# Fitting a helical minibinder to a Mycoplasmopsis kinase-domain protein

A protein surface that mixes hydrophobic side chains with acids and bases poses a chemical problem: a binder must cover the greasy parts without leaving the neighboring charges cut off from water and unpaired. Here that surface was a mostly helical face of a deoxynucleoside kinase domain-containing protein from Mycoplasmopsis, and its partner was a 94-residue minibinder. All structures and binding outcomes below were computed, and none was measured.

Target sequence: MKIAISGMISSGKSSLTTSLVEYYSKFKPATFLSEFKEDDIVFHNLLKWHLQRRANVTLAFETYVMDSHISELTNIEAQMKRKYDEFDIFLDRFCVEHIIFAQNAFDLSSRHWKSYKKMVDQMINPTNIPDFVIFLDVDFDTFKKRLFKRNRSAEVDNWDTNYDYYKKMHSTYKQNFIDLCHEYNVNYAIINTNNLDENEVLKASVDLIEQNRKKLKNEN

Starting binder sequence: MSREELVERLLDAFDETTGIDDFFEFYEAFGELFDEVFDESGIDNISEDVRERLKFALSLAAFHYKLELESPDRDEIFEDLAGFIDQILEIIDE

Modelled complex:
């Protein structure tokens, strides 16, 4: 199964994906696809420049993120299929979710948005949509605390410049996620994480995943 | 090769490929021209992985700008792409 963990920047997605891989590896082959490679200098520079509001970067940044994610999922899935009959892949975000960033970055009446949407509608298909998505719901105060704890320098060093960007994105992220999941027929669930520790989030996630496996098995 | 010449050569590669409507075919054709430009450039301070990621990022941006050429603002699109090429080449600057 391909299972994505979704949510705002610094919502605990990477921590949960790591814990899920550790948990499920006890039963069958399991791996994860991180949102970005730690050593992707092109990504890190595009992100930095995007947050600094540099001209001409937004189209390239949003395009790079989308296609890089789809390509890496395709590669990991092919590798797992060559080795194993059954396996799980846990994704730190997924292709449709990256449209949320483009929705907040573009003027939706612009040629840039129209071009972006044309391409992503061709790139996204049933093979690169996860079987199930868990959305980690977090309030703005919790988001801010987790962002500063992550200490990703491009995001932290530019906080004062980017406050309105983060606030706007947080205020619309969950609704945009829900709307996009309906548009692309994505199967999802939401966990409110504000009053849960990491072990409680892991347990809730496992329960939802196992419910989803049961549902898919009964429908076949 | 100067920064200005590198930008100009990559814009020429874009201009040569704007007639290609399929993304995979575009990426192959533009990617070959990108490789030709970079092989001739003398750039040797980046890894093969970084070079491939630059090619990927630039090819994606170029294809999206090619899709925008349906607009009457052709000169603006070339200027925008030139600006992006100059911007992304900062990654080569240590």
């Amino acid at each position: 199964m391909k299972i994505a963990i979704s949510g705002m920047i610094s919502s605990g997605k990477s921590s949960l994906t790591t814990s899920l891989v550790e948990y499920y590896s006890k039963f069958k082959p399991a791996t994860f696809l991180s949102e970005f490679k730690e050593d992707d200098i092109v990504f890190h520079n595009l992100l930095k420049w995007h947050l600094q509001r540099r001209a001409n970067v937004t189209l390239a940044f949003e395009t790079y993120v989308m296609d890089s994610h789809i390509s890496e999922l395709t590669n990991i899935e092919a590798q797992m299929k060559r080795k194993y009959d059954e396996f799980d892949i846990f994704l730190d975000r997924f292709c449709v979710e990256h449209i949320i960033f483009a929705q907040n970055a573009f003027d939706l009446s612009s040629r840039h948005w129209k071009s972006y949407k044309k391409m992503v509608d061709q790139m996204i298909n049933p093979t690169n949509i996860p079987d199930f998505v868990i959305f980690l719901d977090v309030d703005f105060d919790t988001f801010k605390k987790r962002l500063f704890k992550r200490n990703r320098s491009a995001e932290v060093d530019n906080w004062d410049t980017n406050y309105d960007y983060y606030k706007k994105m947080h205020s619309t992220y969950k609704q945009n996620f829900i709307d996009l999941c309906h548009e692309y027929n994505v199967n999802y669930a939401i966990i409110n994480t504000n009053n849960l520790d990491e072990n409680e989030v892991l347990k809730a996630s496992v329960d939802l995943i196992e419910q989803n496996r049961k549902k898919l098995k009964n429908e076949n | 090769m100067s920064r200005e010449e590198l930008v100009e050569r990559l814009l020429d590669a874009f201009d040569e490929t704007t007639g290609i409507d399929d993304f995979f075919e575009f990426y192959e054709a533009f990617g070959e021209l990108f490789d030709e430009v970079f092989d001739e450039s003398g750039i040797d301070n980046i890894s093969e992985d970084v070079r491939e990621r630059l090619k990927f990022a630039l090819s994606l941006a170029a294809f999206h700008y090619k899709l925008e050429l349906e607009s009457p603002d052709r000169d603006e699109i070339f200027e925008d792409l030139a600006g992006f090429i100059d911007q992304i080449l900062e990654i080569i600057d240590e």

Each round introduced one or two mutations into the parent sequence, meaning the best binder design up to that point, and compared the variant with it.

## Round 1: Position 27

Arginine in place of Tyr27 was predicted to bind better. The tyrosine, on the binder's second helix, had made no lasting contact, whereas arginine formed a salt bridge with target Asp67. Nearby, binder Phe23 gained packing against target Gln122 and Met123, and binder Asp21 gained a backbone hydrogen bond with that glutamine. Giving the target's acid a long, positively charged partner probably explained the gain. Arg27 was carried forward.

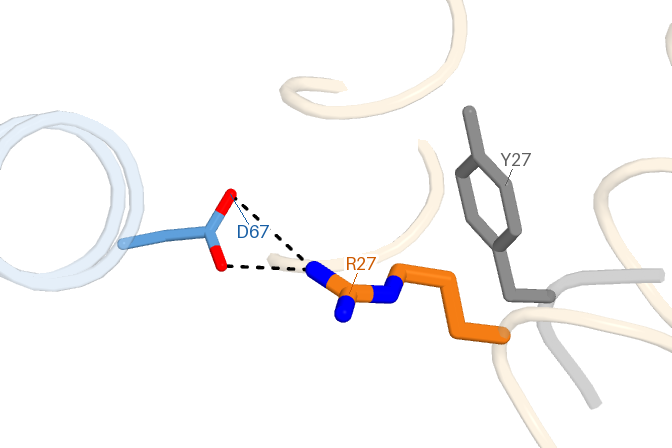
Arginine in place of Tyr27 beside target Asp67, with the old side chain gray, the new one orange and target residues blue. Here and below, any dashes link polar atoms that lie close in one sampled model; only those that persist from model to model count as bonds in the text.

## Round 2: Positions 26 and 68

Glycine in place of Phe26, together with aspartate in place of Glu68, made predicted binding much weaker. On the third helix, the shorter acid kept the salt bridge to target Arg111 but lost its packing there and its hydrogen bond to target His112. Neither residue at binder position 26 steadily touched the target, although glycine could have destabilized the second helix. The two effects could not be separated, and both mutations were dropped.

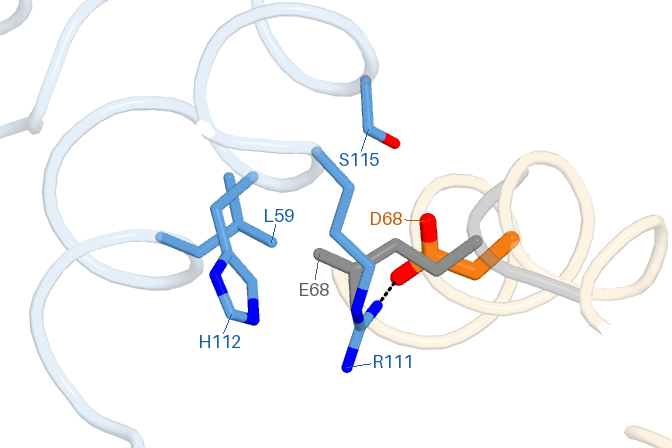
Aspartate in place of Glu68, with target Leu59, Arg111, His112 and Ser115.

## Round 3: Position 80

Glutamate in place of Asp80 left predicted binding about the same. The longer acid, on the fourth helix, still lay against target Asn56 and added a salt bridge to target Arg111. An exposed ion pair may barely repay the cost of shedding water and ordering flexible side chains. The parent sequence kept aspartate.

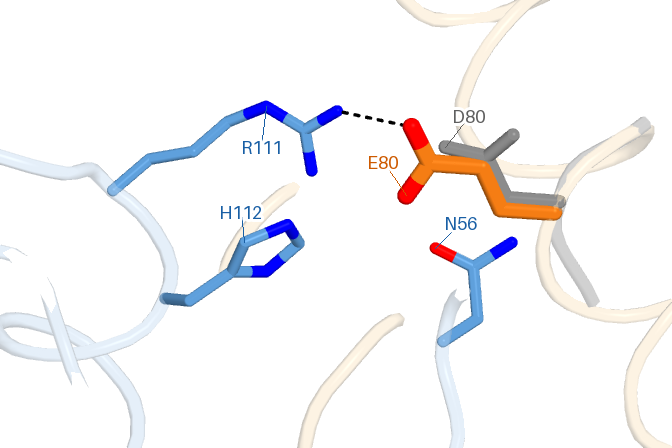
Glutamate in place of Asp80, with target Asn56, Arg111 and His112.

## Round 4: Position 57

Isoleucine in place of Ala57 underperformed in silico and was set aside. Alanine on the third helix had rested against target Tyr64, and isoleucine also reached target Val42, Leu46 and Ala60. However, binder Leu54 lost its own contact with that valine. The branched side chain probably crowded a snug spot, gaining contacts at its neighbors' expense.

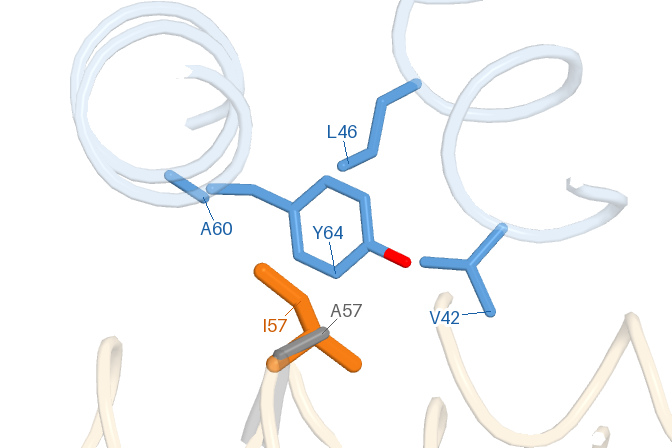
Isoleucine in place of Ala57, with target Val42, Leu46, Ala60 and Tyr64.

## Round 5: Position 87

Serine in place of Gln87 gave a comparable predicted binder and was not adopted. Glutamine on the fourth helix had leaned on target Trp49 and Arg54 while hydrogen bonding to the arginine. Serine gave up the packing but preserved the hydrogen bond, suggesting that a small polar group was enough here.

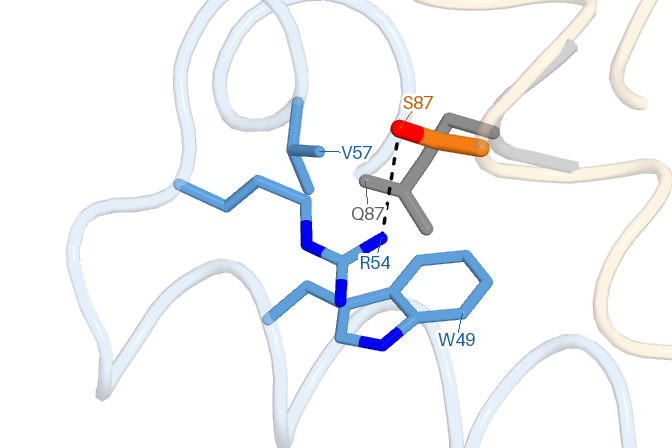
Serine in place of Gln87, with target Trp49, Arg54 and Val57.

## Round 6: Positions 21 and 67

Tyrosine in place of both Asp21 and Leu67 was expected to reduce affinity sharply. Leucine on the third helix had covered target Ser115, Lys118 and Met119. Its replacement retained the lysine contact and hydrogen bonded to target Gln122, while binder loop position 21 lost its backbone hydrogen bond with that glutamine. Either uncovering the hydrophobic methionine or disturbing the loop could have been responsible, and neither mutation was kept.

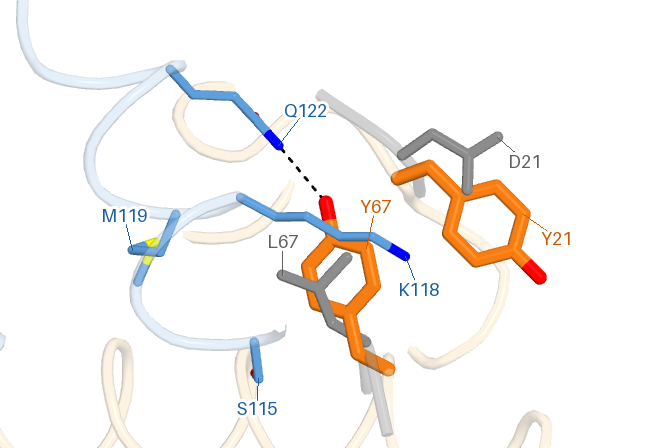
Tyrosine in place of Leu67 and Asp21, with target Ser115, Lys118, Met119 and Gln122.

## Round 7: Positions 53 and 70

With lysine in place of Arg53 and aspartate in place of Glu70, predicted binding hardly moved. The lysine, on the third helix, still touched target Asp40 and Val42 and remained near the like charge of target Lys37, but the salt bridge to Asp40 disappeared. The shortened loop acid also lost its bridge to target Lys118. These ion pairs therefore seemed to contribute little. The parent sequence stood.

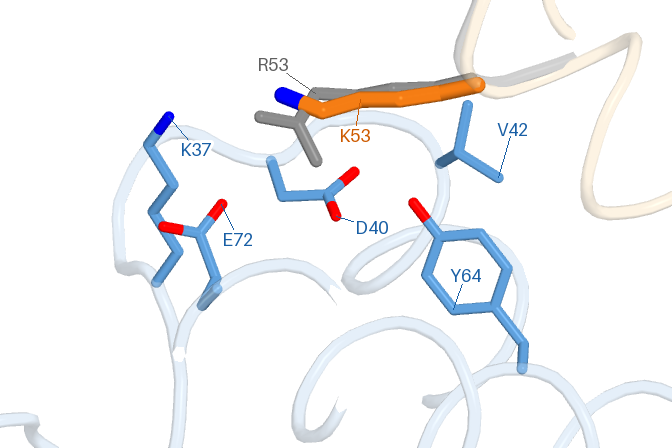
Lysine in place of Arg53, with target Lys37, Asp40, Val42, Tyr64 and Glu72.

## Round 8: Position 84

Valine in place of Phe84 performed on a par with the parent sequence in silico and was not retained. The ring, on the fourth helix, had contacted target Leu46 and Ala60, whereas valine touched target Asn56. Meanwhile, binder Glu94 gained a hydrogen bond to target Asn45 and a salt bridge to target Lys48, which may have offset the lost packing. An aromatic ring appeared dispensable.

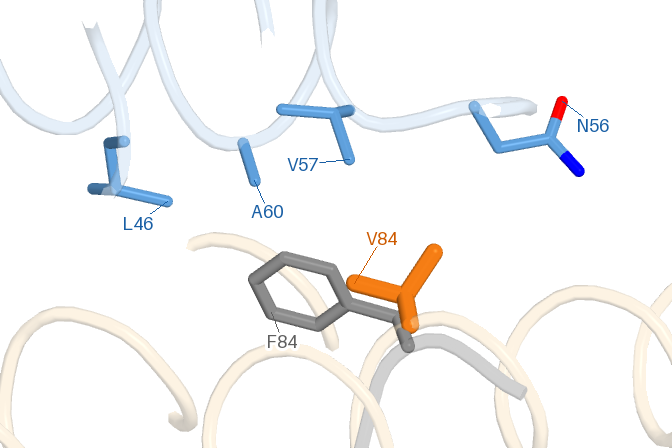
Valine in place of Phe84, with target Leu46, Asn56, Val57 and Ala60.

## Round 9: Position 91

Glutamine in place of Ile91 produced a far poorer predicted binder. Near the end of the fourth helix, both side chains nestled against target Val42, Asn45 and Trp49, and glutamine even added a hydrogen bond to the asparagine. That bond probably could not repay the cost of taking an amide out of water and pressing it against valine and tryptophan. Isoleucine stayed.

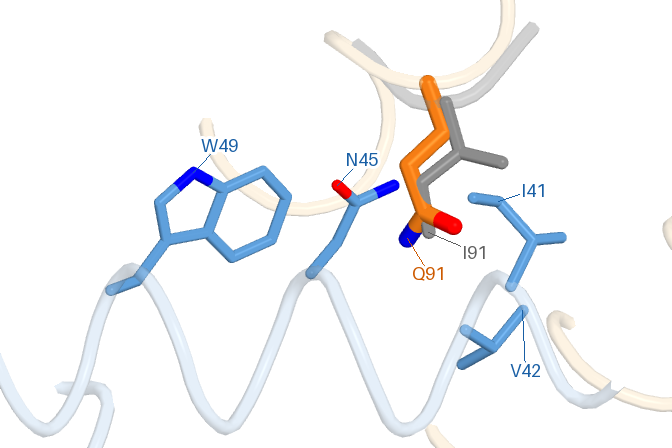
Glutamine in place of Ile91, with target Ile41, Val42, Asn45 and Trp49.

## Round 10: Position 64

Serine in place of His64 was expected to leave affinity essentially unchanged. Histidine on the third helix had lain against target Leu59, His112 and Ser115. Serine kept the leucine contact and made a backbone hydrogen bond with target Ser115. Despite sitting within the interface, the imidazole ring seemed to offer little net benefit. The mutation was not carried forward.

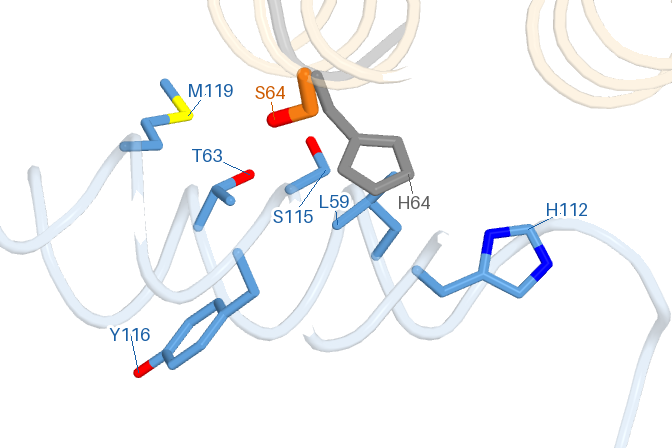
Serine in place of His64, with target residues including Leu59, His112 and Ser115.

## Round 11: Position 84

Histidine in place of Phe84 was predicted to bind much worse and was discarded. It still touched target Ala60 but no longer reached target Leu46, and binder Gln87 lost its hydrogen bond to target Arg54. Since the smaller valine had been tolerated, the likely problem was a polar ring in hydrophobic surroundings, more than any loss of size.

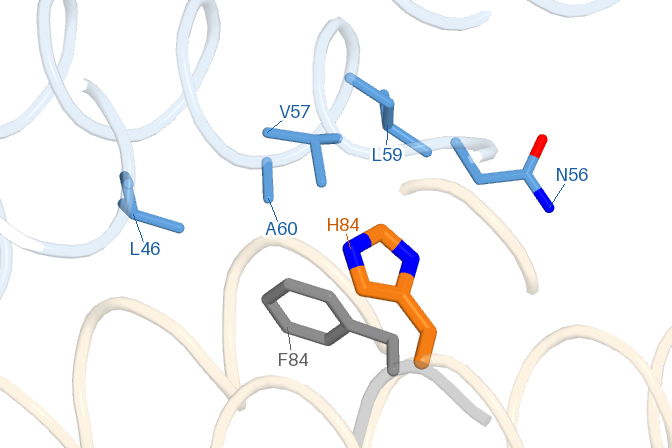
Histidine in place of Phe84, with target Leu46, Asn56, Val57, Leu59 and Ala60.

## Round 12: Position 84

Leucine in place of Phe84 outperformed the parent sequence in silico. It kept the contact with target Ala60 and exchanged target Leu46 for Val57 and Leu59, while binder Tyr65 also settled against Leu59. Taken with valine and histidine, this suggested a site suited to a nonpolar side chain, with leucine reaching farther than valine and fitting more easily than a flat ring. Leu84 joined Arg27 in the parent sequence.

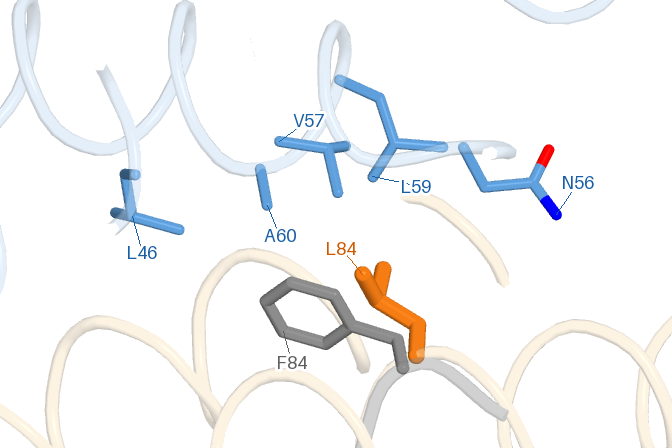
Leucine in place of Phe84, with target Leu46, Asn56, Val57, Leu59 and Ala60.

## Round 13: Position 57

Tyrosine in place of Ala57 made predicted binding far weaker. The ring reached target Leu46 and Ala60 as well as Tyr64, but farther along the helix, binder Leu60 and Tyr65 parted from target Thr63 and Leu59, respectively. Binder His64 also lost its hydrogen bond to the backbone of target His112. As with isoleucine, added bulk seemed to keep the helix from seating closely, and alanine remained.

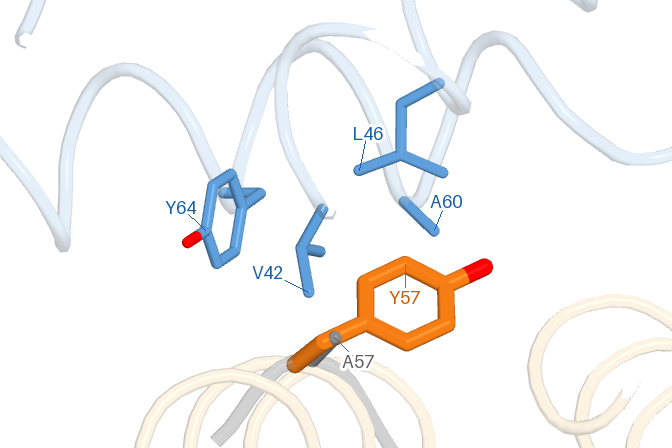
Tyrosine in place of Ala57, with target Val42, Leu46, Ala60 and Tyr64.

## Round 14: Positions 23 and 68

Methionine in place of Phe23, paired with aspartate in place of Glu68, was predicted to bind about as well as the parent sequence. Methionine reproduced the ring's contacts with target Met119, Gln122 and Met123. Aspartate lost the salt bridge to target Arg111 but hydrogen bonded to target His112 and Ser115. Its tolerance here hinted that glycine had been the larger problem in round 2, although the backgrounds differed. Neither mutation was adopted.

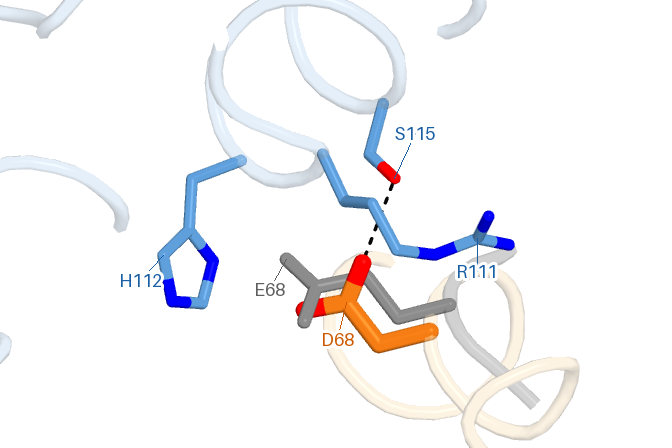
Aspartate in place of Glu68, with target Arg111, His112 and Ser115.

## Round 15: Positions 56 and 80

Threonine in place of Phe56, combined with glutamate in place of Asp80, was expected to enhance affinity. On the third helix, phenylalanine had only grazed target Asp67, whereas threonine packed against target Tyr64. Glutamate turned a marginal contact with target Arg111 into a salt bridge, and binder Glu76 paired with the same arginine. Glutamate alone had been neutral in round 3, but in an earlier parent sequence, so the gain could have come from either mutation or their combination. Both were carried forward.

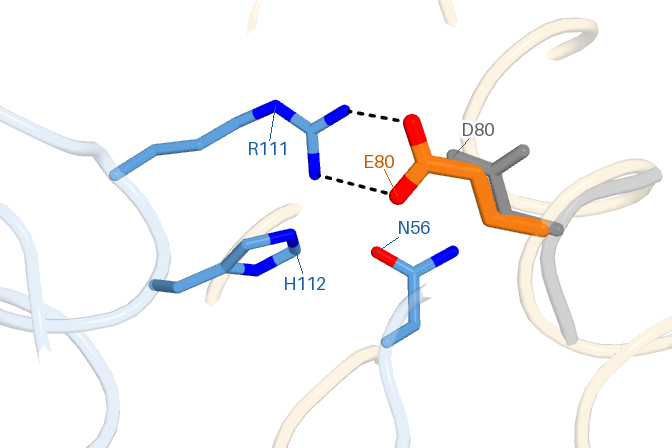
Glutamate in place of Asp80, with target Asn56, Arg111 and His112.

## Round 16: Position 71

Aspartate in place of Ser71 made no appreciable difference to predicted binding. The loop serine had merely brushed target Arg111, and aspartate found no lasting partner. With binder Glu68, Glu76 and Glu80 already engaging that arginine, another acid probably had little to add. Serine was retained.

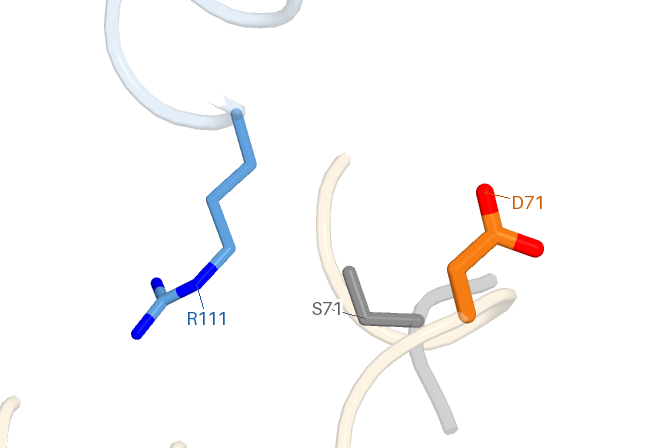
Aspartate in place of Ser71, with target Arg111.

## Round 17: Position 23

Histidine in place of Phe23 roughly matched the parent sequence in silico and was not kept. From the second helix, it preserved the backbone hydrogen bond with target Gln122 and the packing against Gln122 and Met123, but lost touch with target Met119. A backbone interaction requires no particular side chain, which may help explain why this position accepted different chemistries.

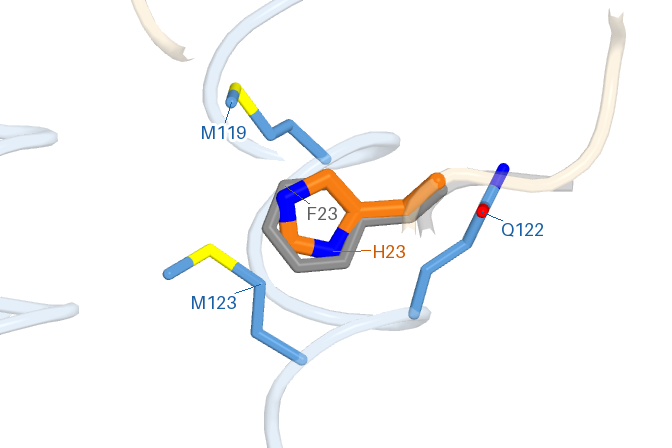
Histidine in place of Phe23, with target Met119, Gln122 and Met123.

## Round 18: Positions 56 and 88

Tyrosine in place of Thr56, along with threonine in place of Ile88, gave a poorer predicted binder. Like the earlier phenylalanine, tyrosine skimmed target Asp67 and lacked the packing against target Tyr64. On the fourth helix, isoleucine had lightly touched target Leu46, Trp49 and Ala60, while threonine only brushed the tryptophan. A poorly fitting ring, a loss of hydrophobic bulk, or both could have been responsible. The pair was dropped.

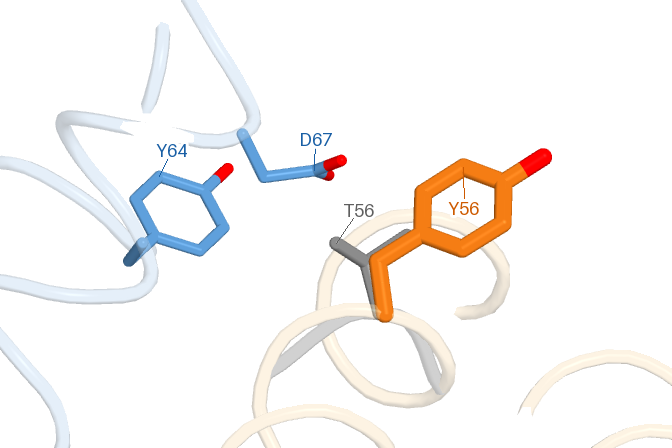
Tyrosine in place of Thr56, with target Tyr64 and Asp67.

## The resulting design

The best design was the parent sequence established in round 15, which was predicted to bind far better than the start, with a confidently modelled interface. It carried arginine in place of Tyr27, threonine in place of Phe56, glutamate in place of Asp80 and leucine in place of Phe84.

Final binder sequence: MSREELVERLLDAFDETTGIDDFFEFREAFGELFDEVFDESGIDNISEDVRERLKTALSLAAFHYKLELESPDRDEIFEELAGLIDQILEIIDE

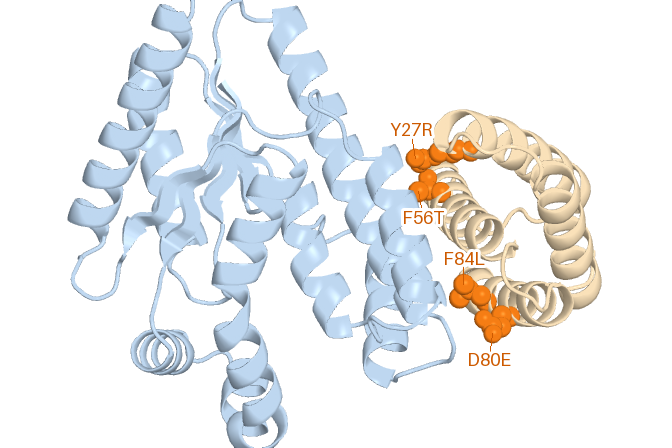
The whole final complex, with the target pale blue, the binder pale orange and the side chains that differ from the start as orange spheres.

## What this target wants from a binder

The predictions favored well-fitted nonpolar side chains on the binder's third and fourth helices: leucine at 84 against target Val57, Leu59 and Ala60, isoleucine at 91 against target Val42 and Trp49, and a small alanine at 57 against target Tyr64. Binder Leu60, Phe63 and Leu67 covered target Met119, although none was tested alone.

Among polar residues, they favored arginine at binder position 27, opposite target Asp67. Threonine at 56 and glutamate at 80, facing target Tyr64 and Arg111 respectively, were favored as a pair. Binder positions 23, 53, 64, 70, 71 and 87 tolerated the alternatives tried.

The predictions argued against bulk at binder position 57 and polar side chains at 84 or 91, even when a mutation added packing or a hydrogen bond. On the less certain evidence of paired mutations, they also advised against glycine at 26, tyrosine at 21, 56 or 67, and threonine at 88.